# Editing an antibody Fv against an Acinetobacter tetratricopeptide repeat protein

The target is a tetratricopeptide repeat protein from Acinetobacter.

Target sequence: MDAVIQNDLAAMLTKGIGTDKNPEKVLFWLNKAAEQNFPEAQYNLANAYRDGVVVQKNEEKALELYLKAAEQNLPEAQSNAAYIYANTYNDLEKEKI

Starting Fv, with each chain numbered sequentially: VH: QVQLQESGPGLVKPSETLSLTCTVSGFTRRVVYWHWVRQAPGKGLEWLGVITFRRNTYYNTPFTSRLTISVDTSKNQFSLKLSSVTAADTAVYYCAREGGLAIDHWGQGTLVTVSS VL: EIVLTQSPDFQSVTPKEKVTITCRASQSVLFDLHWYQQKPDQSPKLLIKHIDTLLSGIPSRFSGSGSGTDFTLTINSLEAEDAATYYCQQNAQYPYTFGQGTKLEIK

Folding the sequences together gives this model.
């Protein structure tokens, strides 16, 4: 899935989810792209979980995906992870579990 | 490869507390969720609860008053305590890991029998 | 709570045949639907995550499909070692739930 398709899906996710477009298919493709480790898809899927857009709101799933994107140096993901859950990084770095 | 191993007493008396520990070995991803799932003899899988990487807990509705899941990071363990057990709590208990938004690793399971 | 209902509960099958197991959710689980295999006296094993993503090491005869509330696990040419109980599972919301299971036996 290339960056153009990913950007189109991200725009639909942020602007028009729940309209006459097909938001479940949008999130399905975002999930597939996120599984392939595309950081913008991880970021956009994280936004959906943060805001409860089509998916049930879940800040922990959002943070998991932001951290994956942040590891790939996506600035927005780094900012969101740092803003919301700075202490989580320190705890996880010290523990196996 | 992450490995999970349940341990604890195999026999618990009614009205007492069932206590199990899952020991985690091998390296695991930092952002993971630790689950307990059980299976009564001849029955299906029943999700009990989870403790997240943020240490939030979520329990299945029938267990909210009896179940405690906790983590001991110094021992690489997480634990289950189920109070006031009855024969209905007899089951194989599994610990499991959720990572990548799916439960992807399971322990071997341990049978706990609740009997006088 | 999201109830997952599998069909059939039990199926006796001949090797090499195609097997289809269905899972219906009481409300949409979007892509948060996964399939597990549990062989006798073993722990469950993740076969397929997020509807159709086959885990590494799982034979290609296994596949998943569906969307929203209706999902299917397919075994395209059954092998004897596929005799097991299969569960669908959702993690779209707490509490997580499993289907009641589908037991496959070899004729």
């Amino acid at each position: 899935m290339d960056a153009v398709i990913q950007n189109d899906l991200a725009a639909m996710l942020t602007k028009g989810i729940g309209t006459d477009k097909n938001p479940e298919k949008v999130l399905f493709w975002l999930n597939k792209a996120a599984e392939q480790n595309f950081p913008e898809a991880q970021y956009n899927l994280a936004n959906a979980y943060r805001d409860g857009v089509v998916v049930q709101k879940n800040e922990e799933k959002a943070l998991e995906l932001y951290l994956k994107a942040a590891e790939q140096n996506l600035p927005e993901a780094q900012s969101n992870a740092a803003y919301i859950y700075a202490n989580t990084y320190n705890d996880l770095e010290k523990e196996k579990i | 490869q992450v490995q999970l191993q349940e341990s604890g007493p195999g026999l618990v008396k009614p009205s007492e507390t069932l206590s199990l520990t899952c020991t985690v070995s091998g390296f695991t991803r930092r952002v993971v969720y630790w689950h307990w799932v059980r299976q009564a003899p001849g029955k299906g899988l029943e999700w009990l609860g989870v403790i997240t990487f943020r240490r939030n807990t979520y329990y299945n509705t029938p267990f909210t008053s009896r179940l405690t899941i906790s983590v001991d990071t110094s021992k690489n363990q997480f634990s289950l305590k189920l109070s006031s057990v009855t024969a209905a709590d007899t089951a194989v208990y599994y610990c499991a890991r959720e990572g990548g938004l799916a439960i992807d690793h399971w322990g071997q399971g341990t049978l706990v029998t609740v009997s006088s | 709570e999201i109830v997952l209902t599998q069909s059939p509960d039990f199926q006796s099958v001949t090797p090499k045949e195609k097997v289809t197991i269905t899972c219906r959710a009481s409300q949409s689980v979007l892509f948060d639907l996964h399939w597990y295999q549990q062989k006798p006296d073993q722990s469950p094993k993740l076969l397929i995550k997020h509807i159709d993503t086959l885990l590494s090491g799982i034979p290609s005869r296994f596949s998943g499909s569906g969307s929203g509330t209706d999902f299917t696990l397919t075994i395209n040419s059954l092998e004897a070692e596929d005799a097991a109980t299969y569960y669908c599972q959702q993690n779209a919301q707490y509490p997580y739930t499993f289907g009641q299971g589908t037991k496959l036996e070899i004729k």

All structures and binding effects described here are computed, and none has been measured.

## Heavy-chain W34S/G100M

The double mutant W34S/G100M is predicted to bind worse than the starting design, which remains the current lead. Before the edits, heavy-chain Trp34 in CDR-H1 rests against target Ile97, and the backbone of heavy-chain Gly100 in CDR-H3 hydrogen-bonds to target Glu64. The mutant cannot be placed reliably on the target. Losing a large ring or crowding the glycine site could each be responsible.

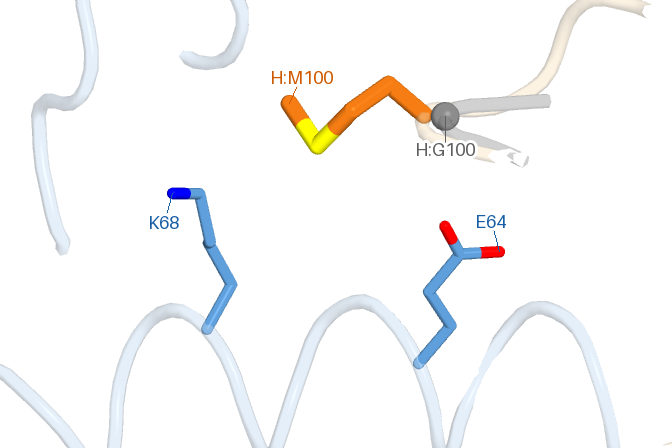
Heavy-chain G100M near target Glu64 and Lys68, with the old side chain in gray, the new one in orange and target residues in blue. Here and below, any dashes link polar atoms that lie close in one sampled model; the text follows the consensus of the predictions, so the two can differ.

## Light-chain L30I

With L30I in CDR-L1, computed binding goes up. Light-chain Leu30 touches target Glu24 and Val54, and isoleucine keeps both while adding target Leu27 and Val55. Nearby, light-chain Ser28 gains a hydrogen bond to target Glu24. Leucine and isoleucine are the same size, so branching closer to the backbone probably suits this largely nonpolar patch. The mutant becomes the current lead.

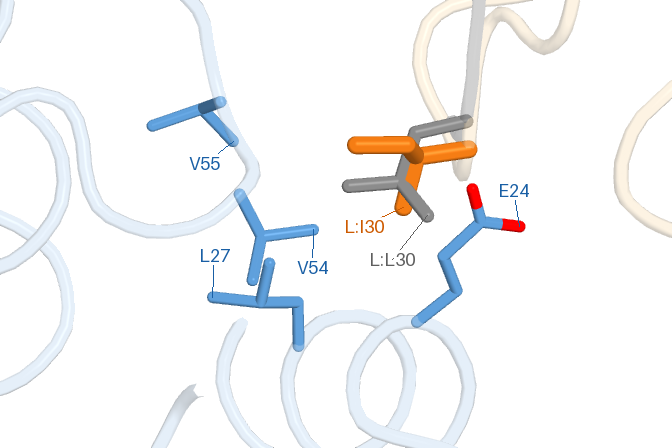
Light-chain L30I with target Glu24, Leu27, Val54 and Val55.

## Heavy-chain Y58W

The CDR-H2 edit Y58W ranks about level with the current lead and is not kept. Heavy-chain Tyr58 only grazes target Glu60, and tryptophan finds no lasting partner. Heavy-chain Arg55 and Thr73 also lose their contacts with target Ile97, at no evident cost. A larger ring seems to offer little at this edge of the interface.

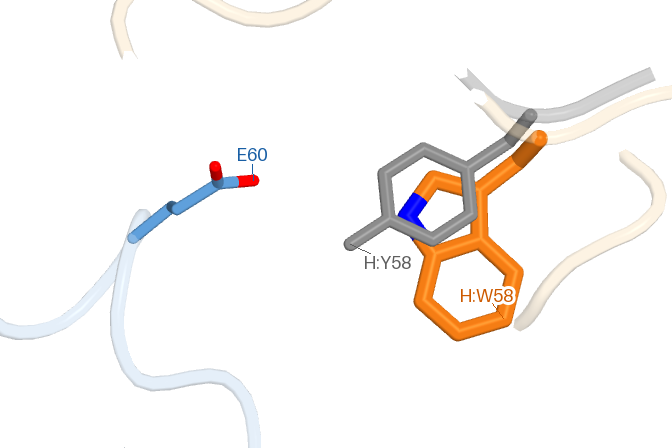
Heavy-chain Y58W with target Glu60.

## Heavy-chain Y33F/R54Q

The Y33F/R54Q mutant ranks far lower, and both edits are dropped. In the current lead, heavy-chain Tyr33 in CDR-H1 hydrogen-bonds to the backbone of target Glu60 and Lys61. Heavy-chain Arg54 in CDR-H2 forms a salt bridge with target Glu59 and a hydrogen bond with target Thr88. Both side chains also lie against target Glu60.

The mutant has no dependable bound structure. Phenylalanine lacks the hydroxyl and glutamine lacks the charge, so either edit could account for the fall.

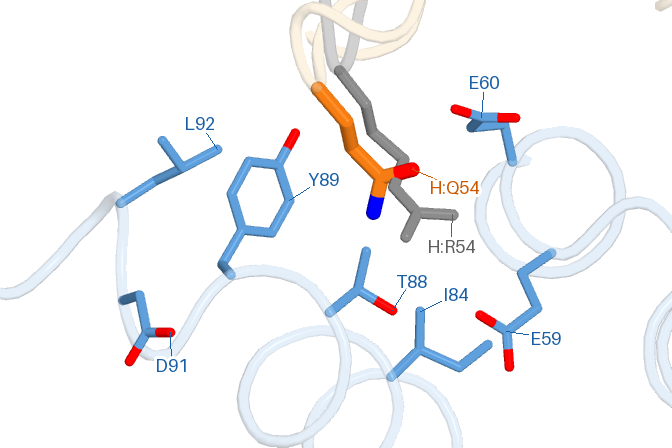
Heavy-chain R54Q amid target residues including Glu59, Glu60 and Thr88.

## Heavy-chain R54H

The single edit R54H is predicted to bind far worse than the current lead and is discarded. No trustworthy placement emerges, but this time the loss traces to one position. Histidine is shorter than arginine and mostly neutral, so it probably cannot maintain the links to target Glu59 and Thr88.

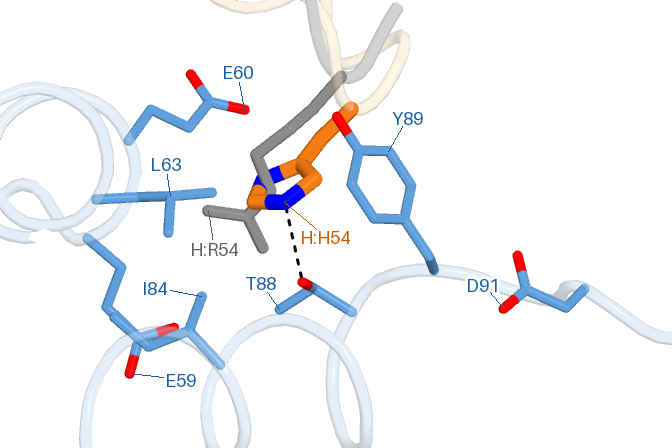
Heavy-chain R54H with target Glu59, Glu60, Thr88 and their neighbors.

## Heavy-chain R29N

R29N, in CDR-H1, comes out ahead in the prediction and joins light-chain L30I in the current lead. Heavy-chain Arg29 forms a salt bridge with target Glu71, whereas asparagine has no persistent contact with the target. The contacts do not explain the gain. In general, an exposed salt bridge can be worth little, because both charges already interact well with water.

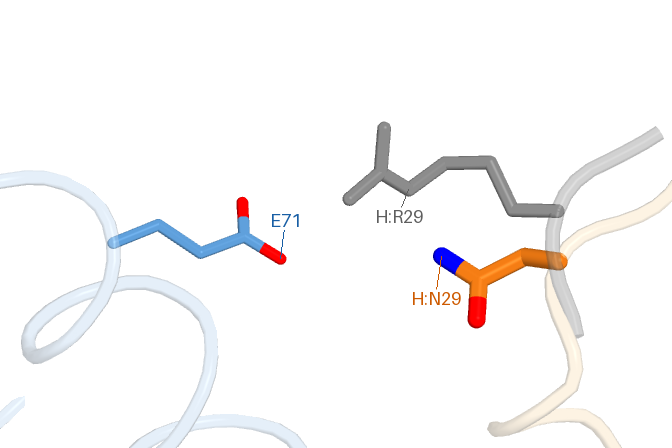
Heavy-chain R29N with target Glu71.

## Heavy-chain G100N

G100N leaves computed binding about where it is, so the current lead stands. Heavy-chain Asn100 preserves the glycine's backbone hydrogen bond to target Glu64 and adds a hydrogen bond to target Lys68. Elsewhere, light-chain Gln93 comes into contact with target Gln56, while light-chain Thr53 loses its packing against target Glu35. These gains and losses may simply cancel.

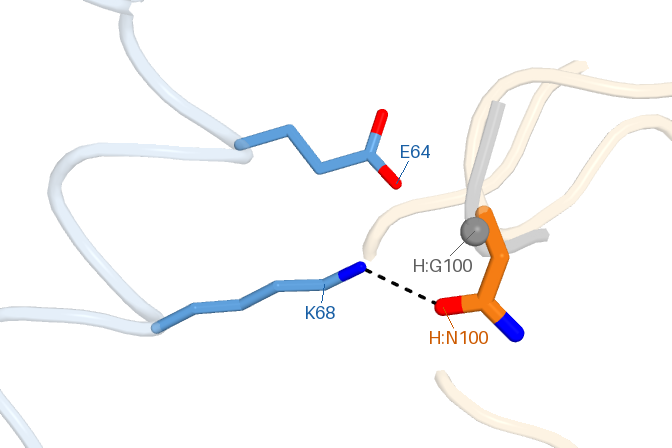
Heavy-chain G100N with target Glu64 and Lys68.

## Heavy-chain G100N/light-chain D32E

The G100N/D32E mutant ranks higher than the current lead, and both edits are carried forward. Heavy-chain Asn100 again bonds to target Glu64 and Lys68. In CDR-L1, light-chain Asp32 hardly reaches target Tyr49, but glutamate lies against that residue, hydrogen-bonds to it and forms a salt bridge with target Lys61. Heavy-chain Val31 meanwhile loses touch with target Leu67.

Because G100N alone makes little difference, the gain points to D32E, whose extra methylene plausibly brings the same charge within reach of its partners. Whether D32E would help without G100N is untested.

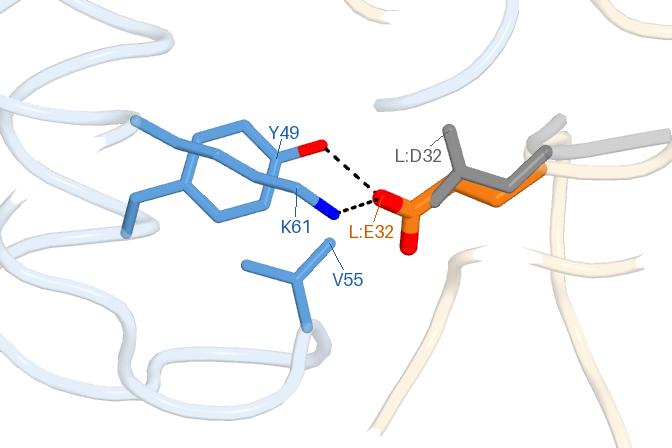
Light-chain D32E with target Tyr49, Val55 and Lys61.

## Heavy-chain L101D

Computed binding goes down sharply with the CDR-H3 edit L101D, which is set aside. Heavy-chain Leu101 nestles against target Lys61 and Leu65, and aspartate trades that packing for a salt bridge to the same lysine. Light-chain Ile30 and His50 gain contacts, but light-chain Glu32 and Thr53 lose packing, and heavy-chain Tyr33 loses its hydrogen bond to the backbone of target Lys61. A short, charged side chain apparently cannot replace leucine's nonpolar surface, even when it finds a partner.

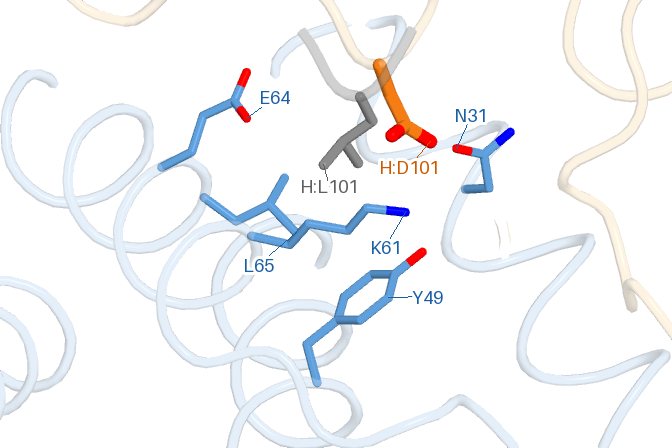
Heavy-chain L101D with target Asn31, Tyr49, Lys61, Glu64 and Leu65.

## Heavy-chain L101Y

L101Y comes out far behind in the prediction, so leucine stays. Tyrosine retains the contacts with target Lys61 and Leu65 and adds target Glu64. However, heavy-chain Tyr33 again loses its bond to target Lys61, heavy-chain Phe53 parts from target Glu60, and light-chain Thr53 loses packing against target Glu35. The rigid ring may be too bulky, disturbing the fit around it.

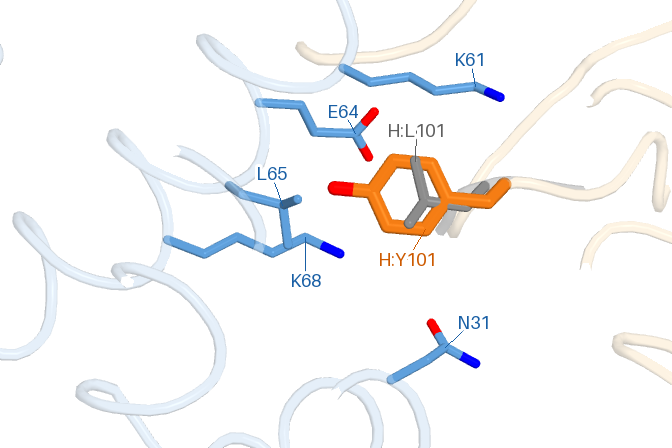
Heavy-chain L101Y with target Asn31, Lys61, Glu64, Leu65 and Lys68.

## Heavy-chain E98N/light-chain E32F

The E98N/E32F mutant ranks far worse, leaving the current lead in place. Heavy-chain position 98, in CDR-H3, has no stable target contact with either side chain. Light-chain Glu32 engages target Tyr49 and Lys61, but the mutant docks differently, with its phenylalanine against target Leu63, Tyr85 and Tyr89. Losing the light-chain glutamate's polar bonds is a plausible cause, although E98N could also contribute by reshaping its loop.

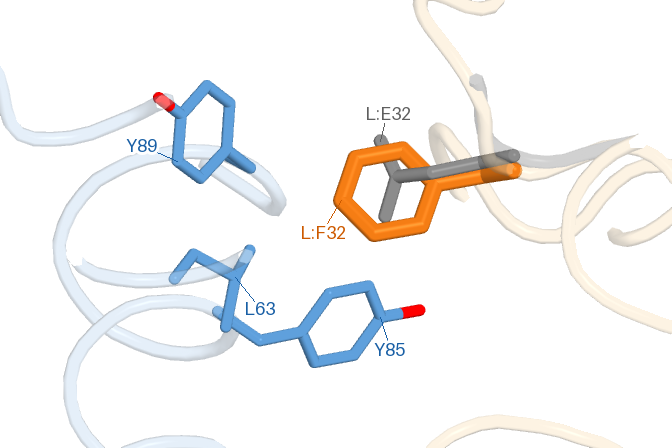
Light-chain E32F with target Leu63, Tyr85 and Tyr89, showing the previous binder overlaid on the new pose.

## Heavy-chain L101K

L101K is predicted to bind about as well as the current lead and is not adopted. Lysine exchanges leucine's packing for a hydrogen bond to target Asn31 and a salt bridge with target Glu35. Light-chain Lys49 also pairs with that glutamate, and heavy-chain Arg54 bonds to target Thr88. In return, light-chain His50 and Thr53 lose hydrogen bonds to target Glu35, and heavy-chain Asn100 loses its bond to target Glu64. The long, flexible side chain seems to reach an alternative arrangement of similar worth.

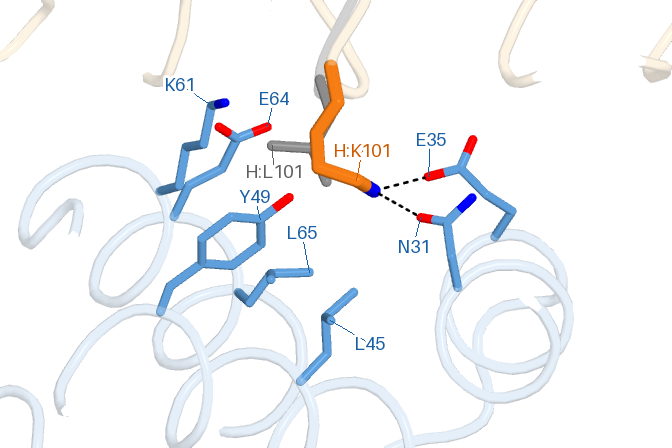
Heavy-chain L101K amid target residues including Asn31, Glu35, Lys61 and Leu65.

## Light-chain N91D

With N91D in CDR-L3, the design ranks far lower, and asparagine is retained. Both residues hydrogen-bond to target Lys61 through their backbone, so the contacts leave the drop unexplained. One possibility is repulsion between the new negative charge and light-chain Glu32, which engages the same lysine.

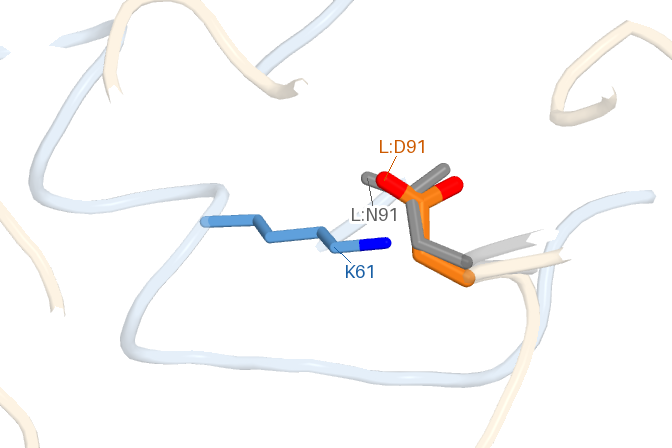
Light-chain N91D with target Lys61.

## Heavy-chain V31N

V31N, in CDR-H1, is predicted to bind worse and is not kept. Heavy-chain Val31 sits against target Glu64, whereas asparagine merely brushes target Glu64 and Leu67. Heavy-chain Arg54 gains polar links to target Glu60 and Thr88, but heavy-chain Phe53 loses contact with target Glu60. The lost packing appears to outweigh those additions.

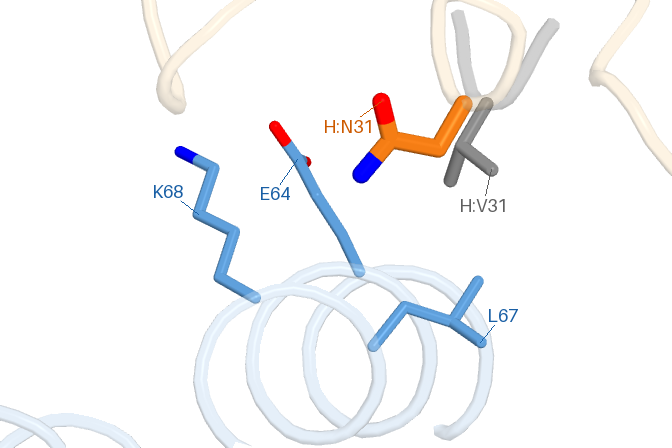
Heavy-chain V31N with target Glu64, Leu67 and Lys68.

## Heavy-chain F27Y

The CDR-H1 edit F27Y roughly ties with the current lead in the prediction, so phenylalanine remains. Heavy-chain Phe27 leans on target Lys96, while tyrosine holds no consistent target contact. This suggests that the interaction, near the end of the target chain, contributes little.

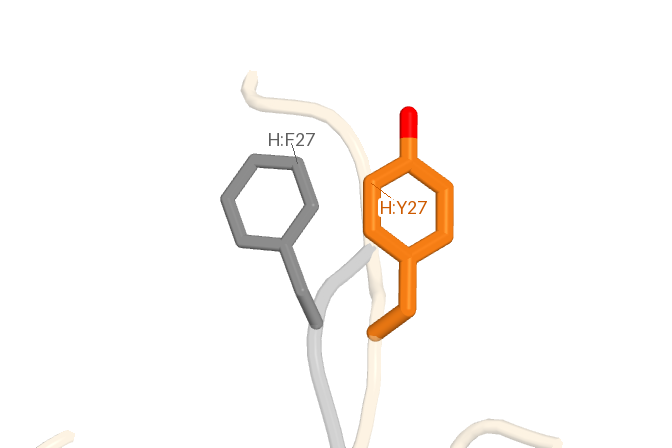
Heavy-chain F27Y with the previous binder overlaid on the new pose, and no target residue near enough to draw.

## Heavy-chain L101I

With L101I, computed binding goes down steeply, and the current lead is unchanged. Leucine fits against target Lys61 and Leu65, but the isoleucine mutant yields no reliable complex to compare. Branching next to the backbone may distort CDR-H3 or spoil that fit. The same swap helps at light-chain position 30, so even a conservative edit depends on its surroundings.

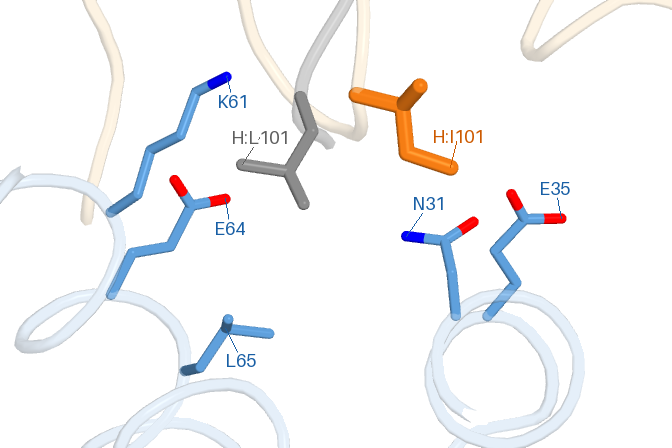
Heavy-chain L101I with target Asn31, Glu35, Lys61, Glu64 and Leu65.

## Heavy-chain R29N/G100N with light-chain L30I/D32E

The best design of the series carries heavy-chain R29N/G100N and light-chain L30I/D32E. It is predicted to bind far better than the start, and its interface is modelled with moderate confidence.

Final sequence: VH: QVQLQESGPGLVKPSETLSLTCTVSGFTNRVVYWHWVRQAPGKGLEWLGVITFRRNTYYNTPFTSRLTISVDTSKNQFSLKLSSVTAADTAVYYCAREGNLAIDHWGQGTLVTVSS VL: EIVLTQSPDFQSVTPKEKVTITCRASQSVIFELHWYQQKPDQSPKLLIKHIDTLLSGIPSRFSGSGSGTDFTLTINSLEAEDAATYYCQQNAQYPYTFGQGTKLEIK

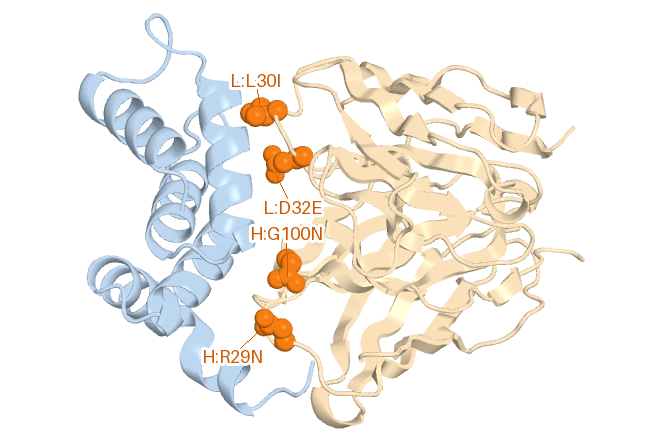
The whole final complex, with the target in pale blue, the binder in pale orange and the side chains that differ from the start as orange spheres.

## What this target wants from a binder

On the light chain, the predictions favor isoleucine at position 30 against target Val54 and Val55, glutamate at 32 to reach target Tyr49 and Lys61, and neutral asparagine over aspartate at 91.

On the heavy chain, they favor a long, positive arginine at 54 facing target Glu59 and a compact, nonpolar valine at 31. Heavy-chain Tyr33 bonds to the target backbone and seems worth keeping, though it is never edited alone. Asparagine outranks arginine at heavy-chain position 29 and is tolerated at 100. Heavy-chain position 101 suits leucine against target Lys61 and Leu65, with flexible lysine a comparable alternative.

The predictions argue against aspartate, tyrosine or isoleucine at heavy-chain position 101 and histidine at 54, and show no benefit from enlarging the aromatic side chains at heavy-chain positions 27 and 58. Above all, they favor side chains of fitting length and shape, since an added salt bridge or hydrogen bond does not reliably raise computed binding.